# Shaping a nanobody against the FAD assembly factor SdhE

SdhE is a bacterial protein that helps attach the FAD cofactor to succinate dehydrogenase. The site considered here spans helices and adjoining loops, mixing charged and hydrophobic side chains.

Target sequence: MPQPETSERRKRLLHRSRYRGCLEADILLGRFAAAHLPAFDDRLLDQFEALLEEPDVDILAWVTGRLPVPARHDNDVMHLLRRFRPAG

Starting nanobody (VHH) sequence: EVQLVESGGGLVQAGGSLGLSCSASGLTSDIILMGWYRQAPGKQREFVARILDTGSTGYADTVKGRFTISRDNAKNTVYLQMNSLKPEDTAVYYCSSIGSYGGGYWGQGTLVTVSS

Predicted complex (target, then binder):
Amino acid sequence: MPQPETSERRKRLLHRSRYRGCLEADILLGRFAAAHLPAFDDRLLDQFEALLEEPDVDILAWVTGRLPVPARHDNDVMHLLRRFRPAG
Amino acid sequence: EVQLVESGGGLVQAGGSLGLSCSASGLTSDIILMGWYRQAPGKQREFVARILDTGSTGYADTVKGRFTISRDNAKNTVYLQMNSLKPEDTAVYYCSSIGSYGGGYWGQGTLVTVSS
């Protein structure tokens, strides 16, 4: 029986978020994904997957406001991510 | 902690309408997203609708045009207006929330039954 694509997709995205090879990005994106992925619809999953294709340095710069967010990522996932406060 | 309580479920004829509400209590100042999911017997829980603190909404394709989510931030309450109901909409409907520190919460659910 095939498993739901969304469940396997969430597992892959969580893994991609936790193991990027940059400590700051691993913490931010990994904790964000753990908290939010269970509640994402397909549209938010698409937005998040597209964001994860970007270099960590760019993602971090957009999230912190050091660089303007490009139009292709000016979306609900970026809003949620900029509001996210990993425990610390 | 956040506690979520759904209300408004019941029996309704196909083609009818029903409004659900979900009240949040506890540490509600952090809530950035609230939403609705549903689970029909023998099926996986599926996304229905969500609303961000900005008012941005999203809907499953199966409910677009028939369901409307709204939020009263002052009361920490989310509403789901369901119109043109179909027997396929029969499910337990669950309210959900996510806070800025990543805490996610679920209500106990409210049953909606749509008879033909």

All structures and binding outcomes here come from computation, not measurement. Residues are numbered sequentially along each chain, not by an antibody scheme. Each variant mutates the binder and is compared with the reference, the best design so far.

## 1. S100D

Binder Ser100, in CDR3, forms a backbone-to-backbone hydrogen bond with target Arg85. What does aspartate do here?

Prediction: Binding is essentially unchanged in the model, and the starting design remains the reference. Asp100 keeps the hydrogen bond and adds a salt bridge to target Arg83, whose benefit may be offset by the cost of shedding water.

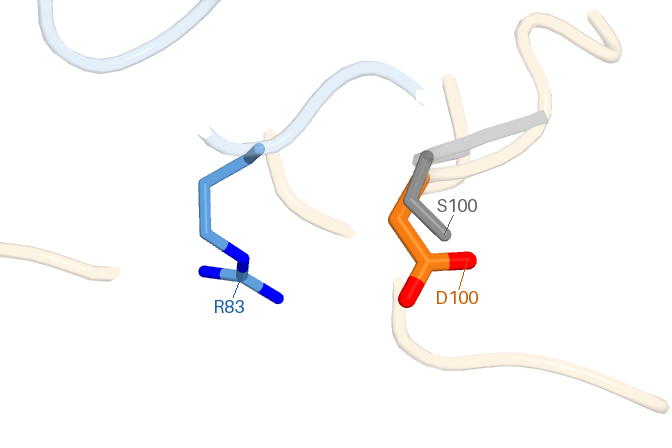
S100D beside target Arg83, with the old side chain gray, the new one orange and the target's residues blue. Throughout, dashed lines are the polar contacts of just the one model drawn; some don't hold up in repeat predictions, and the text doesn't count them.

## 2. D53H

In CDR2, binder Asp53 hydrogen-bonds to target His79 and forms a salt bridge with target Arg83. Can histidine take its place?

Prediction: The modelled interface deteriorates, so Asp53 stays. No reliable pose emerges, possibly because a mostly neutral ring cannot replace the charge pairing.

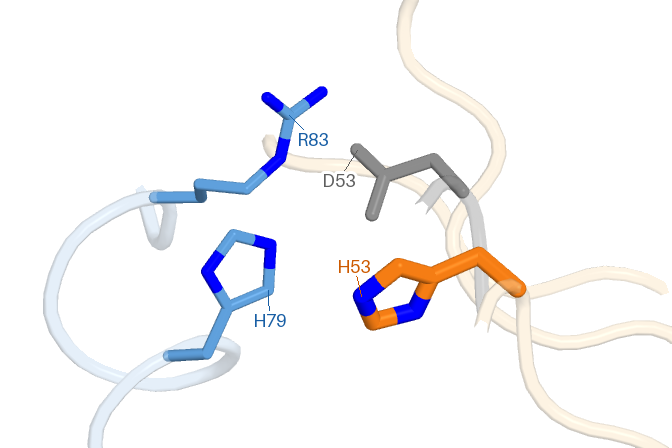
D53H with target His79 and Arg83.

## 3. D53G

What if binder Asp53, the partner of target His79 and Arg83, becomes glycine?

Prediction: This is a predicted loss, and the reference stands. The binder's placement is again uncertain. Since both a larger and a smaller residue fall short, the carboxylate itself probably matters.

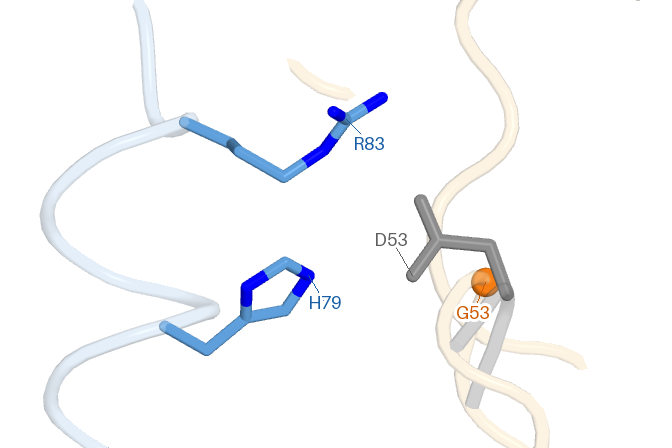
D53G with target His79 and Arg83.

## 4. G104S

Binder Gly104, in CDR3, has no consistent contact with the target. Does serine make a difference?

Prediction: The variant is more likely to bind, by the model, and becomes the reference. Ser104 has no consistent contact either, so contacts do not explain the gain. Replacing a flexible glycine may steady the loop.

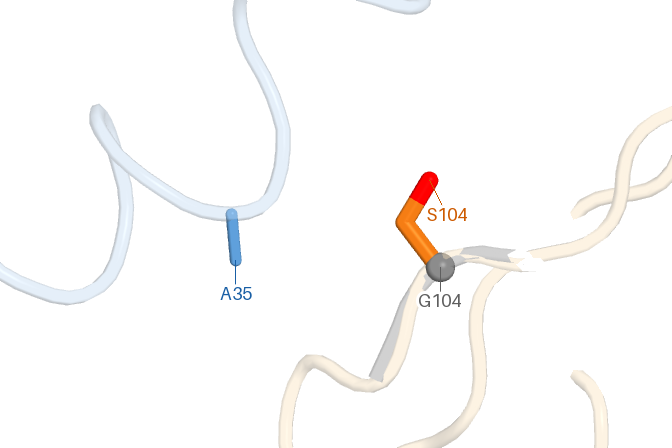
G104S with target Ala35.

## 5. D30Q

In the reference, binder Asp30 of CDR1 forms a salt bridge with target Arg83. How does glutamine fare?

Prediction: A large predicted loss follows, and Asp30 is retained. The model cannot place this variant with confidence. Glutamine is polar but neutral, which suggests that the negative charge helps anchor CDR1.

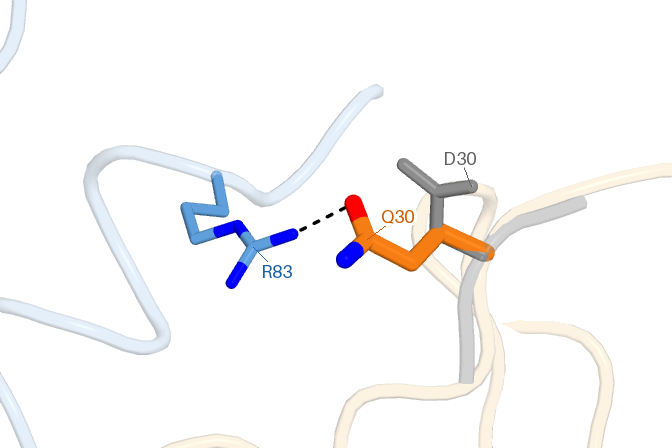
D30Q with target Arg83.

## 6. I32T

Binder Ile32, in CDR1, rests against target His36, Leu80 and Arg83. What happens with threonine?

Prediction: The modelled interface improves greatly, and I32T joins G104S in the reference. Thr32 touches only Arg83 of those target residues. A smaller, polar side chain may sit more comfortably beside that arginine than a bulkier hydrocarbon does.

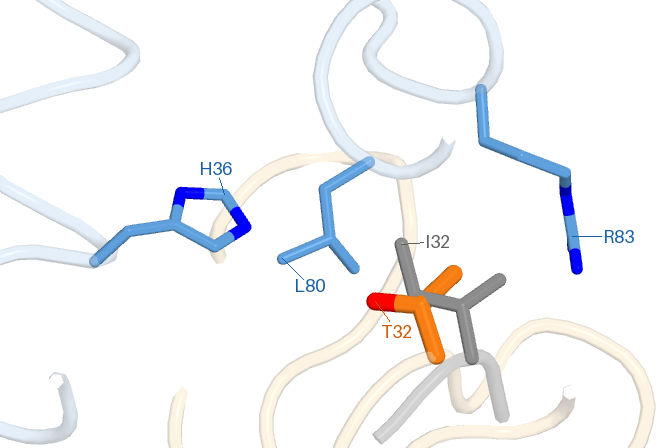
I32T with target His36, Leu80 and Arg83.

## 7. G58E

Binder Gly58, in CDR2, only grazes target Asp41. What follows from introducing glutamate?

Prediction: By the model, binding becomes less likely, so Gly58 stays. Glu58 forms a salt bridge with target Arg43 but lies near the like-charged target Asp76, and the pose shifts. Binder Thr32, Leu33 and Tyr37 gain contacts with target Leu80, Asp76 and Asp41, respectively. Meanwhile, binder Phe47 leaves target Asp41, and binder Arg50 loses its salt bridge to that residue and its contact with target Leu44. Repulsion and displacement may outweigh the additions.

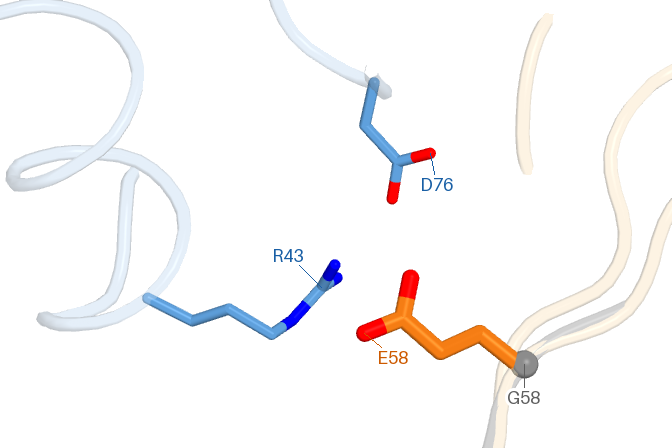
G58E with target Arg43 and Asp76, the old binder superimposed on the new pose.

## 8. T32E

Binder Thr32 lies against target Arg83. How does a negatively charged glutamate compare?

Prediction: The modelled interface deteriorates sharply, and Thr32 is kept. Glu32 maintains the contact and adds a salt bridge to Arg83, but binder Asp53 no longer packs against target His79. The longer side chain may disturb the neighbouring fit.

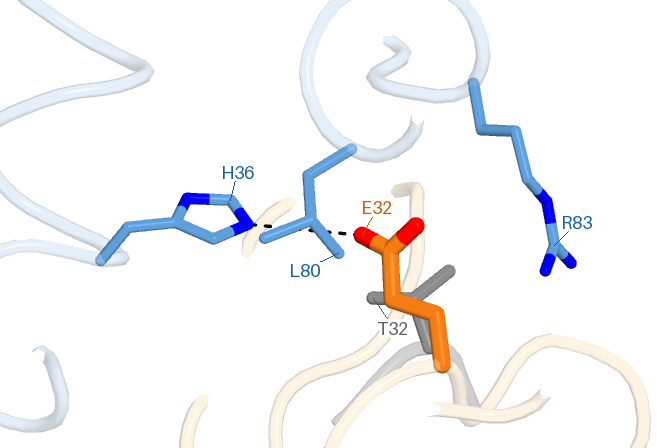
T32E with target His36, Leu80 and Arg83.

## 9. R50K

Binder Arg50, in CDR2, forms a salt bridge with target Asp41 and touches target Leu44. What changes with lysine?

Prediction: The predicted loss is large, leaving the reference as it is. Lys50 keeps both interactions but sits near the positive target Arg43. Binder Phe47 loses contact with target Asp41, while binder Ser29 gains a backbone hydrogen bond to target Arg83. Arginine's broad guanidinium group may supply a geometry that charge alone cannot.

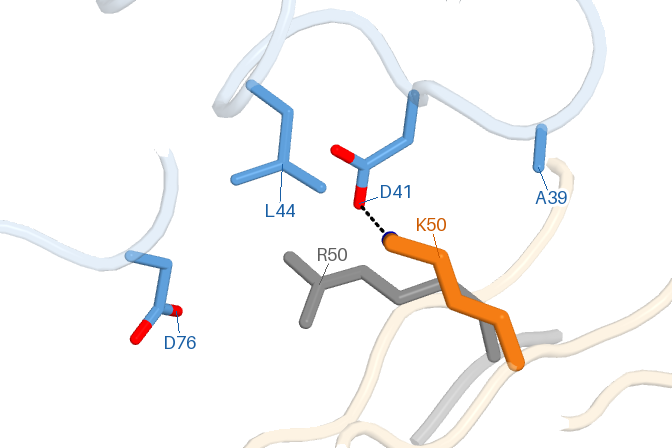
R50K with target Ala39, Asp41, Leu44 and Asp76.

## 10. S100A

Binder Ser100 meets target Arg85 backbone to backbone. What happens when alanine removes its hydroxyl?

Prediction: The modelled interface holds level, and the mutation is not adopted. Ala100 makes the same backbone hydrogen bond, so the hydroxyl appears dispensable.

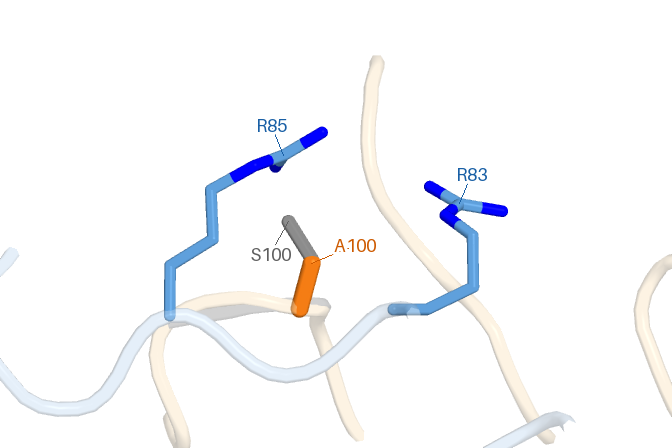
S100A with target Arg83 and Arg85.

## 11. G58D

Binder Gly58 lightly brushes target Asp41. How does aspartate, shorter than glutamate, perform here?

Prediction: The variant is far less likely to bind, by the model, and is set aside. Asp58 packs and pairs with target Arg43 but approaches the negative target Asp76. The pose moves: binder Thr32 and Leu33 reach target Leu80, and binder Tyr37 hydrogen-bonds to target Asp41. Binder Thr32, Phe47 and Leu52 lose target Arg83, Asp41 and Leu80, respectively. Both acids seem to force a less favorable arrangement.

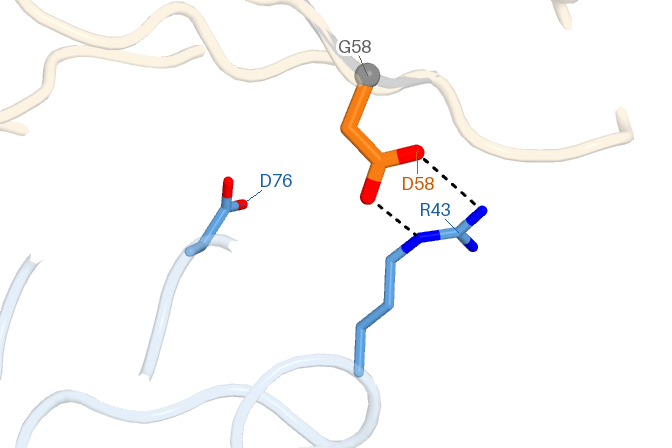
D58 in the G58D variant with target Arg43 and Asp76, the old binder overlaid on the new pose.

## 12. T54N

Binder Thr54, in CDR2, leans on target His79. What does asparagine bring?

Prediction: There is no clear predicted gain or loss, so Thr54 remains. Asn54 preserves the contact and adds a hydrogen bond to target Asp76, perhaps merely replacing one with water.

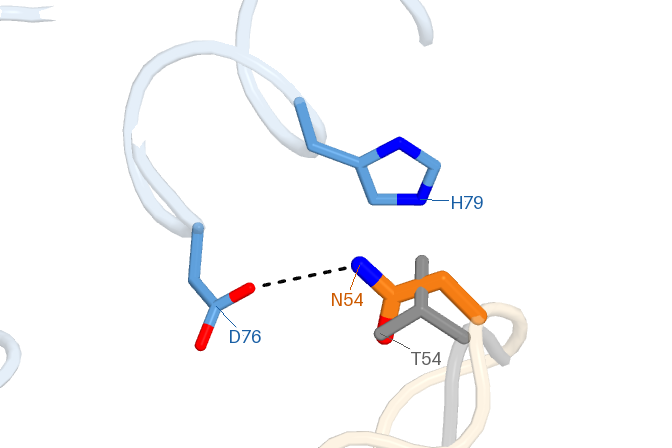
T54N with target Asp76 and His79.

## 13. S104D

Binder Ser104 has no lasting contact with the target. Does aspartate alter the picture?

Prediction: It brings a predicted loss, and serine stays. Asp104 also lacks a steady partner, leaving the result unexplained by contacts. An effect on CDR3 conformation is possible.

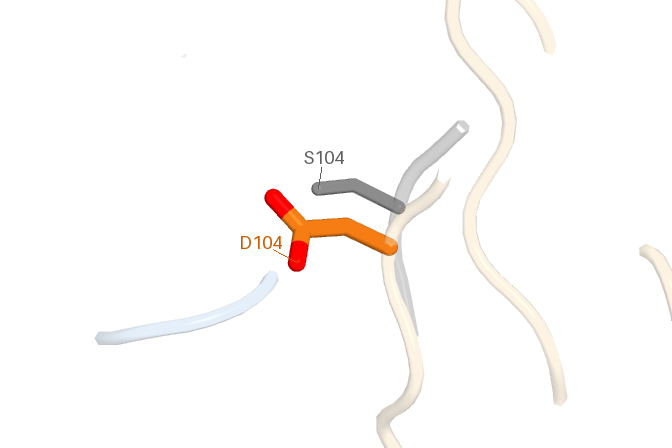
S104D, with no target residue near enough to draw.

## 14. G99D

Binder Gly99, in CDR3, does not consistently touch the target. What is the effect of aspartate?

Prediction: The modelled interface improves, and G99D enters the reference. Asp99 makes no steady target contact, but binder Asp30 regains its salt bridge with target Arg83, absent from the preceding reference. The benefit may be indirect, through loop shape or longer-range attraction.

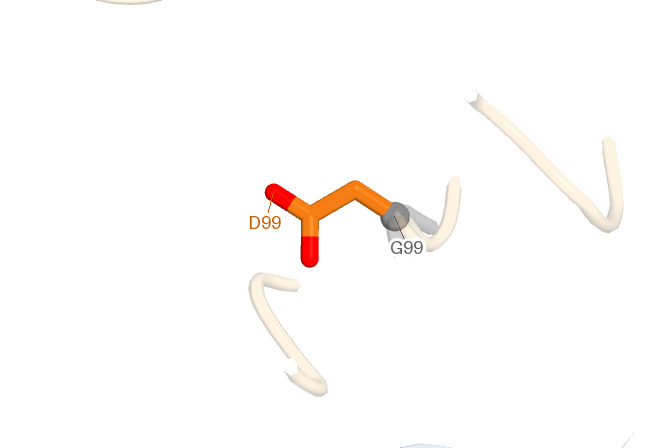
G99D, with no target residue close enough to show.

## 15. T32R

Binder Thr32 still touches target Arg83. How does arginine behave in its place?

Prediction: Binding is much less likely, by the model, and the reference holds. Arg32 contacts target Arg83 but brings positive charge close to both it and target Arg85. Binder Asp30 and Asp53 lose their salt bridges to Arg83, plausibly through crowding and repulsion.

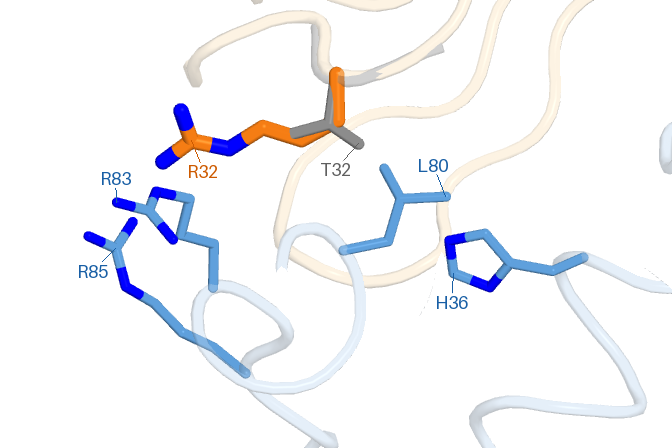
T32R with target His36, Leu80, Arg83 and Arg85.

## 16. T32E

With Asp99 now in the binder, what happens when glutamate replaces its Thr32, which rests on target Arg83?

Prediction: The result is again a large predicted loss, so threonine stays. Glu32 only skims target Leu80 and Arg83, and binder Asp53 loses its packing against target His79. Long, charged side chains of either sign appear to fit poorly here.

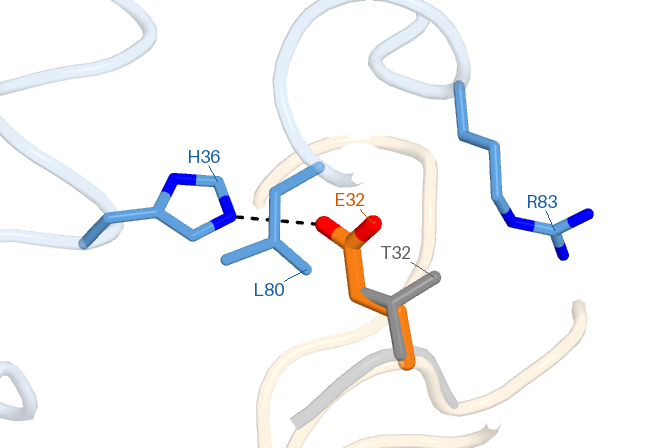
T32E with target His36, Leu80 and Arg83.

## 17. S100N

Binder Ser100 retains its backbone hydrogen bond with target Arg85. What does asparagine change?

Prediction: Expected binding is about the same, and Ser100 is kept. Asn100 preserves the bond, consistent with a position that works through its main chain.

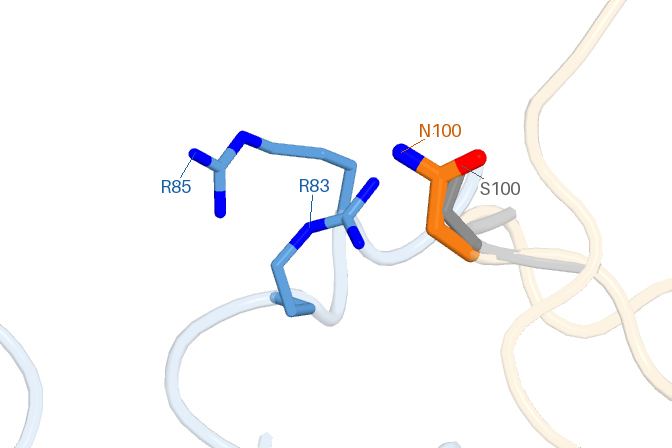
S100N with target Arg83 and Arg85.

## What SdhE wants from a binder

The best design is I32T/G99D/G104S, a large predicted gain over the start, with a confidently modelled interface.

Final sequence: EVQLVESGGGLVQAGGSLGLSCSASGLTSDITLMGWYRQAPGKQREFVARILDTGSTGYADTVKGRFTISRDNAKNTVYLQMNSLKPEDTAVYYCSSIDSYGGSYWGQGTLVTVSS

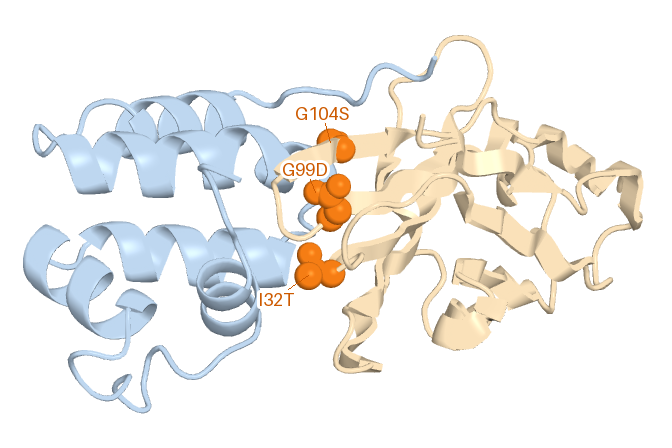
The whole final complex, with the target pale blue, the binder pale orange and side chains that differ from the start as orange spheres.

The predictions favor aspartates at binder positions 30 and 53, both paired with target Arg83, and a small, neutral threonine at 32 beside that arginine. At binder position 50 they favor arginine, which in the final model bridges target Asp41 and Asp76 and touches target Leu44.

Binder Leu33, Tyr37, Phe47, Leu52, Ile98 and Tyr101 supply surrounding packing, although no variant tests them. Binder positions 54 and 100 tolerate the substitutions tried, while Asp99 and Ser104 are favored without steady target contact.

The predictions argue against removing the binder's acids at 30 or 53, placing long charged residues at 32, using lysine at 50, or introducing acids at 58 or aspartate at 104. A new salt bridge alone does not ensure a predicted gain, especially when it displaces neighbouring contacts.